# An antibody Fv against Treponema nucleoid-associated protein TPE_2722

The starting design is an antibody Fv that sits across loops of TPE_2722 and a neighboring helix. Nothing here has been tested at the bench: structures and binding outcomes alike are computed.

Target: MNPFDLMKNAKEIQEKISSLKEDMEHESVEGVSGGGLVKLRLKASLQLESIELDPIAVDNRDVQMLEDLIRAAHNDAVIKLKELIQSKFGPLATGLPL

Starting design: VH: QVQLQESGPGLVKPSETLSLTCTVSGGSISSRYSSWGWIRQPPGKGLEWIGSINHKEYPSYNPSLKSRVTISVDTSKNQFSLKMNSMTAADTAVYYCARQPYEKIDWPFIYRLGGFDYWGQGTLVTVSS VL: QSALTQPPSVSGAPGQRVAISCTGSSANSGGRSRIHWYQQLPRTAPKLLIYGNSKRPSGVPDRFSGSQSGTSASLVITGLQPEDEADYFCQSSDIVTLISVFGTGTKVTVL

Folding the sequences together gives this model.
Amino acid sequence: MNPFDLMKNAKEIQEKISSLKEDMEHESVEGVSGGGLVKLRLKASLQLESIELDPIAVDNRDVQMLEDLIRAAHNDAVIKLKELIQSKFGPLATGLPL
Amino acid sequence: QVQLQESGPGLVKPSETLSLTCTVSGGSISSRYSSWGWIRQPPGKGLEWIGSINHKEYPSYNPSLKSRVTISVDTSKNQFSLKMNSMTAADTAVYYCARQPYEKIDWPFIYRLGGFDYWGQGTLVTVSS
Amino acid sequence: QSALTQPPSVSGAPGQRVAISCTGSSANSGGRSRIHWYQQLPRTAPKLLIYGNSKRPSGVPDRFSGSQSGTSASLVITGLQPEDEADYFCQSSDIVTLISVFGTGTKVTVL
Repeated sequence: MNPFDLMKNAKEIQEKISSLKEDMEHESVEGVSGGGLVKLRLKASLQLESIELDPIAVDNRDVQMLEDLIRAAHNDAVIKLKELIQSKFGPLATGLPL
Repeated sequence: QVQLQESGPGLVKPSETLSLTCTVSGGSISSRYSSWGWIRQPPGKGLEWIGSINHKEYPSYNPSLKSRVTISVDTSKNQFSLKMNSMTAADTAVYYCARQPYEKIDWPFIYRLGGFDYWGQGTLVTVSS
Repeated sequence: QSALTQPPSVSGAPGQRVAISCTGSSANSGGRSRIHWYQQLPRTAPKLLIYGNSKRPSGVPDRFSGSQSGTSASLVITGLQPEDEADYFCQSSDIVTLISVFGTGTKVTVL
């Protein structure tokens, strides 16, 4: 592999990264727990977009269940966001702090 | 009252996909507060939960089987289905479908998953050349 | 995922009391899971015997009872009858993950 091919490949990689970052600004993922008892949307910016709670999940005598459900839905969203980043950035996404 | 009946082939060749359907009668598969499961039992062995699908059509799967199992619902036919890829002789079993309601187990407004209260009769699936 | 461990077999004479344990982290008392019990007669589908740790469905005799404490649950059969000879399974479901686990099963023999 000659030096000119390396320079061209680096430029193409940089342009691809810029395009993917632009696409990602509008992406969000949905984390789910309890089979839809809690749904939350997490933006690629890590900003929480929305939370939806089913009445089954809400009980003043069992706040721990709701906490567990919210935590699980958030963790599910994080996994999906990492997978989305990996699918769009491929090898370049290695080591991203998420 | 609520009745479940499994249907599908009794013989599947190795590496092929099992496809089973459970027909629900005497109740709606879309009923809020219900979940619908598939459970299998190899001859002479115990029960193994394969997966379930709830009233929001959200599937859940046994982690050991998740990579090759799909459960889906057809509300127009009041049915739910199991597909299991890459069948082997170890998958020879009686396959059951069953209903699992959400129950108010502690008073009042507290729901938990109840037991599987209605079962189909089971269908033997043999994996053989 | 933790299995629910049951003794492989228990036995008793007619009229006696037998108990079946169900042990594992999936039986935990954290409030998300409940233990259910099933009776399976030979060549038949399982039948729900106990749900929610201790509740009996309509039609189940009161000689069947269930309890749960810590990471262990128990099914007790009093006044053992010949018709109670069957396999018994515990089971838990987690409302957060929706994962279900069946116990290893216990054969009850009536002597």

Numbering is sequential along each chain, not by an antibody scheme. Binder residues are marked heavy-chain or light-chain, and unmarked residues belong to the target.

Heavy-chain CDR-H1 and CDR-H2 face Asp54, Ile56 and the glycine loop, Gly34 to Gly36. CDR-H3 reaches Ile56, Asp59, Arg61 and Asp62. The light chain covers Gly34, Gly35, Leu37 and the helix bearing Met65, Asp68 and Leu69.

Each variant is built on, and compared with, the current lead, which changes only where stated.

## Around Leu37, Ile56 and the glycine loop

What happens with heavy-chain Phe109Asp and Tyr111Leu plus light-chain Leu98Gln? Computed binding goes up sharply, and this variant becomes the current lead. Heavy-chain Leu111 packs against both Leu37 and Ile56, where tyrosine reached only Ile56, so a branched aliphatic side chain may fit this patch better. Heavy-chain Asp109 only grazes Arg61, and light-chain Gln98 keeps leucine's contacts with Gly34 and Gly35. Heavy-chain Tyr33 and Lys56 gain hydrogen bonds to Asp54 and the Gly36 backbone, respectively. No single mutation can claim the gain.

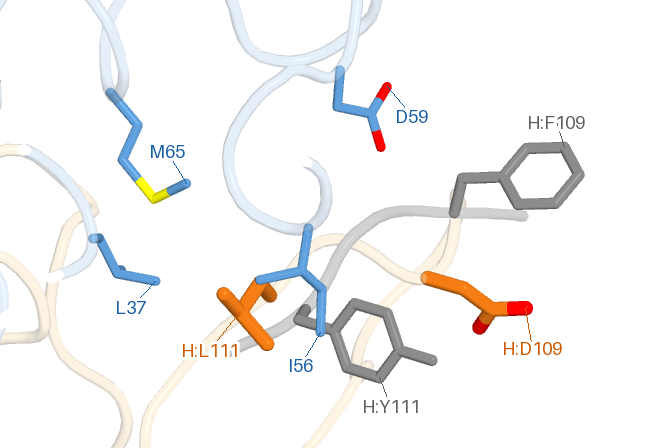
Heavy-chain Tyr111Leu and Phe109Asp beside Leu37, Ile56, Asp59 and Met65, with old side chains gray, new ones orange and target residues blue. Each close-up shows one of several predicted models, with close polar atoms joined by dashes; a bond that most other predictions lack is treated as absent in the text.

How does heavy-chain Tyr33Arg fare with light-chain Ile95Val? Predicted binding is about unchanged. The arginine replaces a hydrogen bond to Asp54 with a salt bridge and still lies against Ile56. The shorter valine holds Met65 but loses Leu37. The changes may offset each other, or both may matter little.

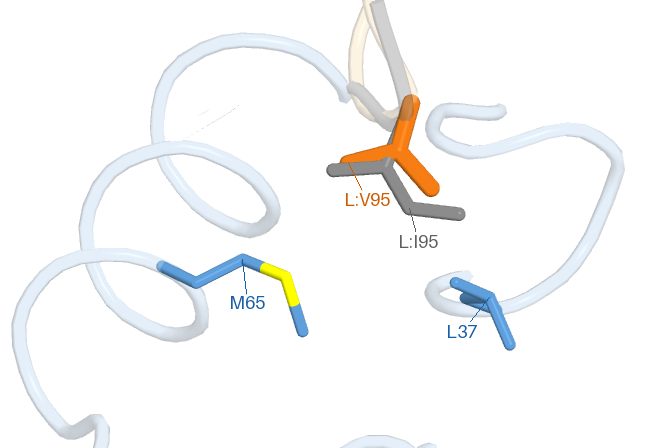
Light-chain Ile95Val near Leu37 and Met65.

What about heavy-chain Tyr58Ile and Leu111Phe? The pair is disfavored by the calculation. In the current lead, heavy-chain Tyr58 hydrogen-bonds to Glu30 and spreads over Val32, Gly35, Gly36 and Lys39. Isoleucine, with neither ring nor hydroxyl, retains just Val32 and Gly35. Since the phenylalanine keeps Leu37 and Ile56, losing the tyrosine is the likelier cause.

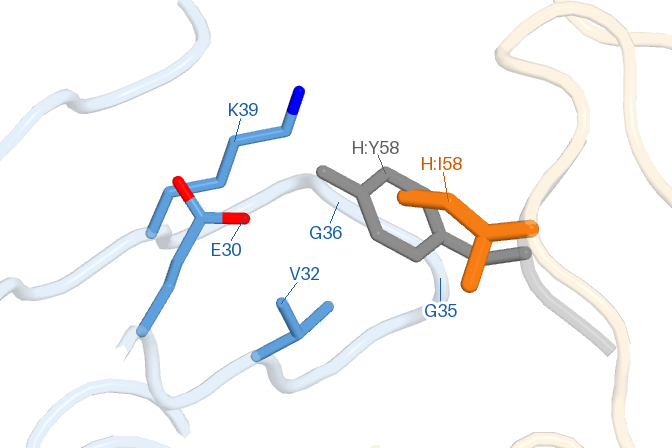
Heavy-chain Tyr58Ile with Glu30, Val32, Gly35, Gly36 and Lys39.

## The acidic residues and the helix

Where do heavy-chain Ile110Pro and Arg112Thr lead, together with light-chain Gln98Val? They are predicted to destabilize the complex greatly. Threonine cannot replace the arginine's salt bridge to Asp62, proline scarcely reaches that aspartate where isoleucine packed against it, and valine loses Gly35. The pose shifts, and new heavy-chain contacts with Asp54 and Glu52 apparently fail to compensate.

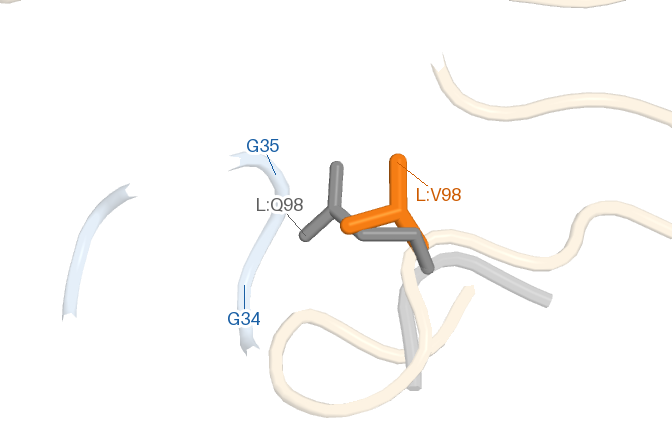
Light-chain Gln98Val beside Gly34 and Gly35.

How does the complex respond to heavy-chain Tyr102Leu and light-chain Arg32Asn? The variant scores above the current lead and replaces it. Asparagine exchanges the salt bridge and packing at Asp68 for a hydrogen bond, suggesting that this aspartate does not need a charged partner. Heavy-chain position 102 stays peripheral, brushing Leu37 instead of Gly34. Heavy-chain Tyr58 gains a hydrogen bond to Lys39, and heavy-chain Leu111 trades Leu37 for Met65. These contacts do not clearly explain the gain.

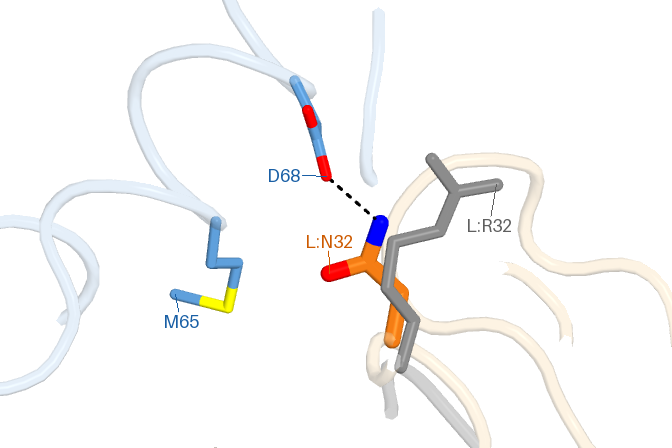
Light-chain Arg32Asn near Met65 and Asp68.

What follows from heavy-chain Tyr33Asn and Arg112Leu with light-chain Ile95Phe? Computed binding falls steeply. No reliable pose emerges, so the new contacts are unknown. Leucine cannot pair with Asp62, asparagine offers less surface to Asp54 and Ile56, and phenylalanine may crowd Leu37 and Met65. Any of these could contribute.

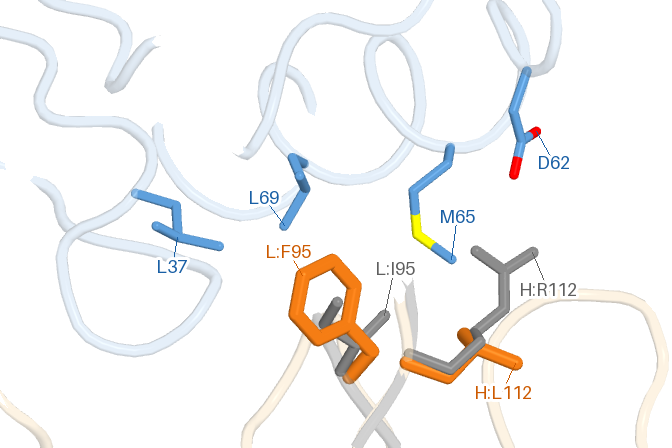
Light-chain Ile95Phe and heavy-chain Arg112Leu with Leu37, Asp62, Met65 and Leu69.

## The CDR-H3 and CDR-L3 surfaces

What is the effect of heavy-chain Ile110Pro with Leu111Tyr? The combination is predicted to impair binding. Proline adds packing on Asp59 and Met65 to the contact with Asp62, but tyrosine loses Met65 and keeps only Ile56. The hydrogen bonds from heavy-chain Tyr33 to Asp54 and heavy-chain Tyr58 to Lys39 also disappear. Extra packing at one position need not improve the whole.

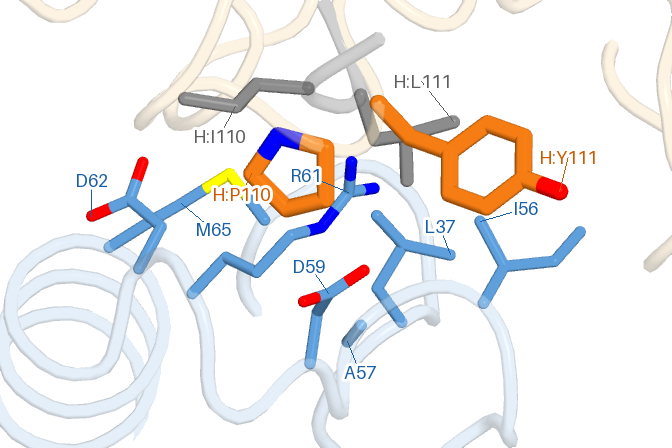
Heavy-chain Leu111Tyr and Ile110Pro among Leu37, Ile56, Asp59, Asp62 and Met65.

And light-chain Ile95Leu with Val96Trp? This variant scores far below the current lead, and its pose cannot be modelled with confidence. In the lead, light-chain Ile95 rests on Leu37 and Met65, while light-chain Val96 forms a backbone hydrogen bond with Gly34 and nestles against Asp68 and Leu69. Tryptophan is probably too bulky there, although the leucine may share the blame.

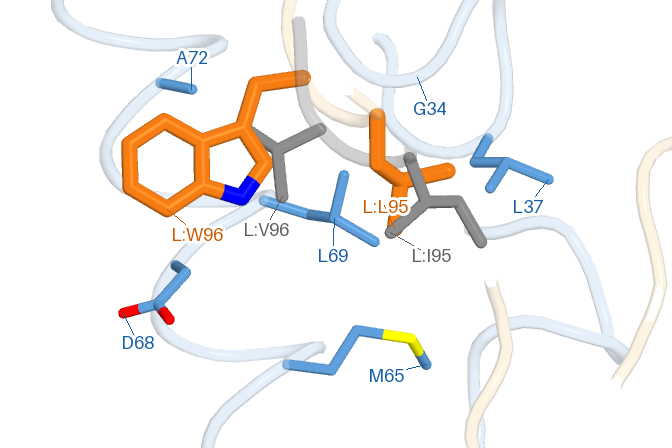
Light-chain Val96Trp and Ile95Leu near Gly34, Leu37, Met65, Asp68 and Leu69.

What comes of heavy-chain Arg32Glu and Leu111Tyr with light-chain Gln98Leu? Computed binding goes down. The glutamate loses arginine's marginal contact with Asp54, whose charge may repel it. Tyrosine again keeps Ile56 without Met65, while the light-chain leucine covers the same glycines as glutamine.

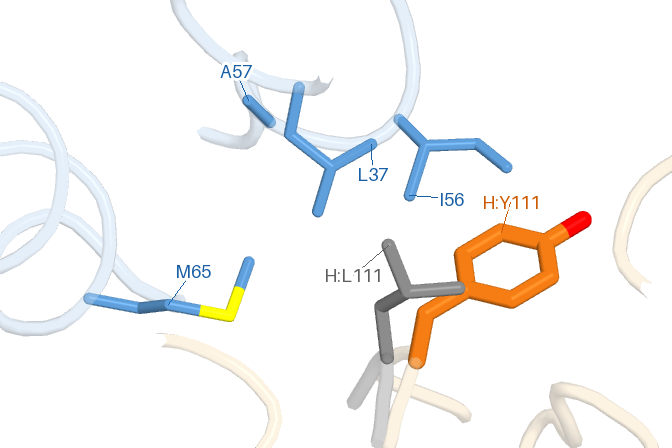
Heavy-chain Leu111Tyr with Leu37, Ile56, Ala57 and Met65.

How do heavy-chain Pro108Trp, Asp109Glu and Leu111Arg compare? They are strongly disfavored by the calculation. Tryptophan loses proline's backbone hydrogen bond to Arg61 and most of its packing, and glutamate gives up a faint contact with the same residue. Arginine keeps Ile56, loses Met65 and brings a charge to a hydrophobic patch, which is probably costly. The hydrogen bonds to Asp54 and Gly36 also go.

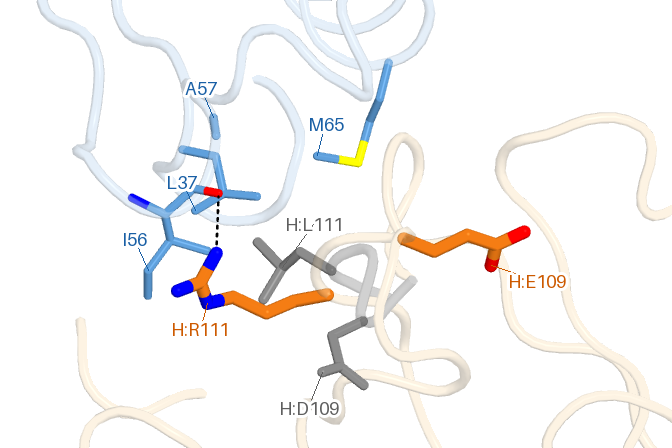
Heavy-chain Leu111Arg and Asp109Glu near Leu37, Ile56, Ala57 and Met65.

What do heavy-chain Leu102Val and Leu111Lys do? They are predicted to destabilize the complex. Valine loses a glancing contact with Leu37. Lysine, like arginine, retains only Ile56, and the same hydrogen bonds to Asp54 and Gly36 vanish. This fits a preference for an uncharged aliphatic residue at heavy-chain position 111, though that position never changes alone.

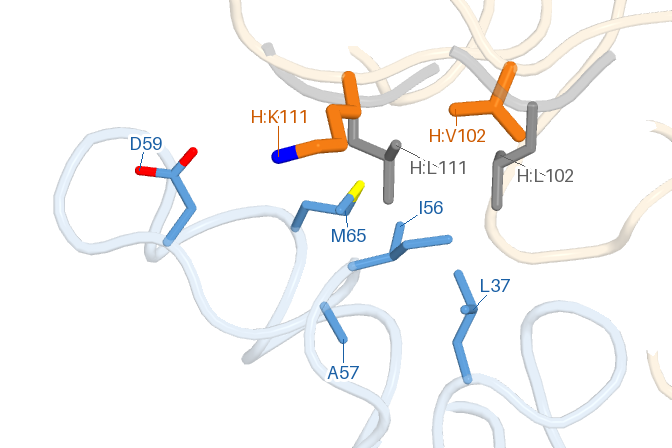
Heavy-chain Leu111Lys and Leu102Val with Leu37, Ile56, Asp59 and Met65.

## The rim and the loop backbones

What results from heavy-chain Ser34Ile and Lys104Arg plus light-chain Ser29Met? The set is predicted to improve binding and becomes the current lead. Lysine merely sat near the like-charged Arg61; arginine stays near it but also forms a salt bridge with Asp59. The other mutated positions make no lasting target contact before or after, so the bridge is the plausible, unproven source of the gain. Heavy-chain Tyr58 loses its hydrogen bond to Lys39 and heavy-chain Leu111 loses Met65, so neither contact seems essential.

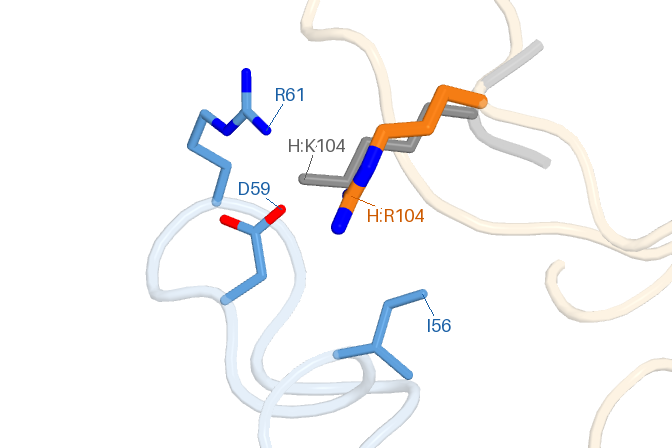
Heavy-chain Lys104Arg beside Ile56, Asp59 and Arg61.

How about heavy-chain Ser35Asn with light-chain Ser93Ala and Ser100Asn? The variant scores about level with the current lead. None of these positions steadily touches the target in either form, which fits the outcome.

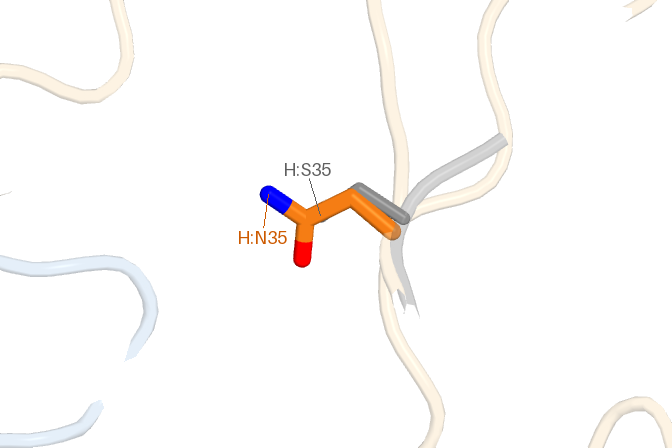
Heavy-chain Ser35Asn, with no target residue close enough to draw.

What happens when heavy-chain Arg104Lys joins light-chain Val96Thr and Gln98Thr? Computed binding goes down. Lysine gives up the Asp59 salt bridge and only brushes Ile56, supporting a role for the arginine. However, light-chain Thr98 also loses Gly35, and light-chain Thr96, while keeping valine's contacts, puts a hydroxyl near the nonpolar Leu69.

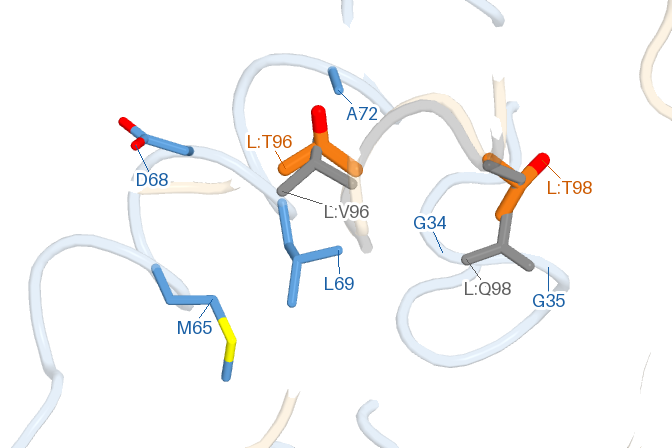
Light-chain Val96Thr and Gln98Thr near Gly34, Gly35, Asp68 and Leu69.

Where do heavy-chain Pro108Tyr and Asp109Glu with light-chain Val96Ile leave the complex? Predicted binding holds roughly steady. Tyrosine loses proline's packing on Arg61 but, unlike tryptophan earlier, preserves the backbone hydrogen bond, which may be what matters. Glutamate grazes Arg61 as aspartate did, and isoleucine reproduces valine's contacts with Gly34, Asp68 and Leu69.

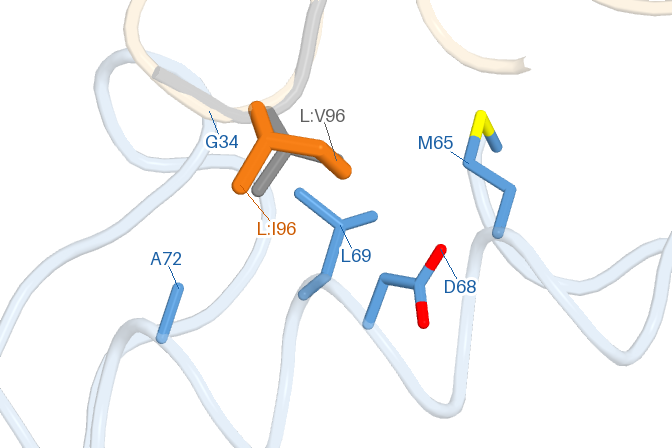
Light-chain Val96Ile with Gly34, Met65, Asp68, Leu69 and Ala72.

What is the outcome of heavy-chain Lys56Ala, Tyr58Lys and Asp109Leu? They are predicted to impair binding severely, and no dependable pose is found. Alanine cannot supply lysine's salt bridge to Asp54 or its hydrogen bond to Gly36. The new lysine replaces the ring covering Val32 and the glycines with a positive charge near Lys39. These changes seem likelier causes than the leucine, whose position hardly touched Arg61.

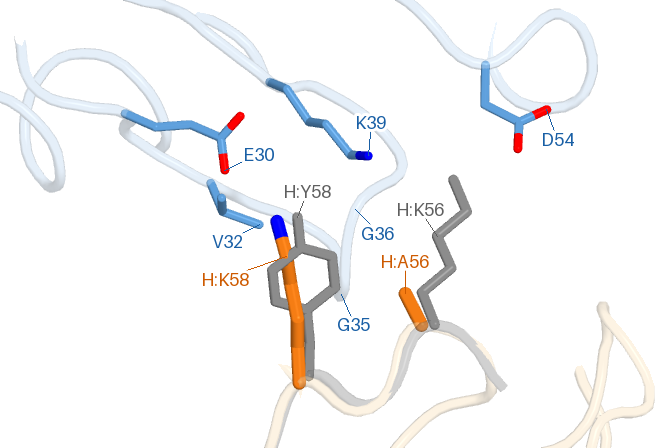
Heavy-chain Tyr58Lys and Lys56Ala, laid onto the earlier design's pose, with Glu30, Val32, Gly35, Gly36, Lys39 and Asp54.

## The whole interface

The best design carries heavy-chain Ser34Ile, Tyr102Leu, Lys104Arg, Phe109Asp and Tyr111Leu, with light-chain Ser29Met, Arg32Asn and Leu98Gln. It scores far above the start, and its interface is modelled with confidence.

Final design: VH: QVQLQESGPGLVKPSETLSLTCTVSGGSISSRYISWGWIRQPPGKGLEWIGSINHKEYPSYNPSLKSRVTISVDTSKNQFSLKMNSMTAADTAVYYCARQPLERIDWPDILRLGGFDYWGQGTLVTVSS VL: QSALTQPPSVSGAPGQRVAISCTGSSANMGGNSRIHWYQQLPRTAPKLLIYGNSKRPSGVPDRFSGSQSGTSASLVITGLQPEDEADYFCQSSDIVTQISVFGTGTKVTVL

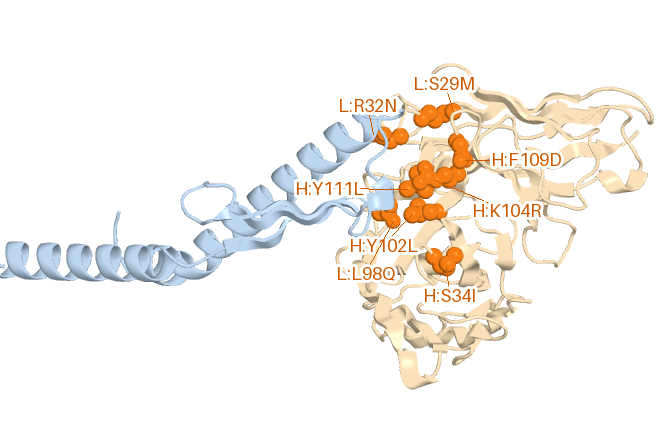
The final complex, with the target pale blue, the binder pale orange and side chains that differ from the start as orange spheres.

The predictions favor positive partners for the target's aspartates: heavy-chain Lys56 for Asp54, heavy-chain Arg104 for Asp59 and heavy-chain Arg112 for Asp62. Heavy-chain Tyr33 also engages Asp54, with arginine apparently tolerated, while the neutral light-chain Asn32 suffices for Asp68.

They favor heavy-chain Tyr58 across Val32 and the glycine loop, and modest aliphatic side chains on the nonpolar patches: heavy-chain Leu111 on Ile56, light-chain Ile95 on Leu37 and Met65, and valine or isoleucine at light-chain position 96 against Leu69. Light-chain Gln98 covers Gly34 and Gly35. Hydrogen bonds to the glycine loop's backbone, including that of heavy-chain Asn54, appear worth keeping, as does the backbone bond from heavy-chain position 108 to Arg61.

Because every variant combines mutations, the cautions are inferences. The predictions disfavor aromatic or charged residues at heavy-chain position 111, bulky rings at light-chain positions 95 and 96, proline at heavy-chain position 110, and the loss of heavy-chain Lys56, Tyr58 or Arg112.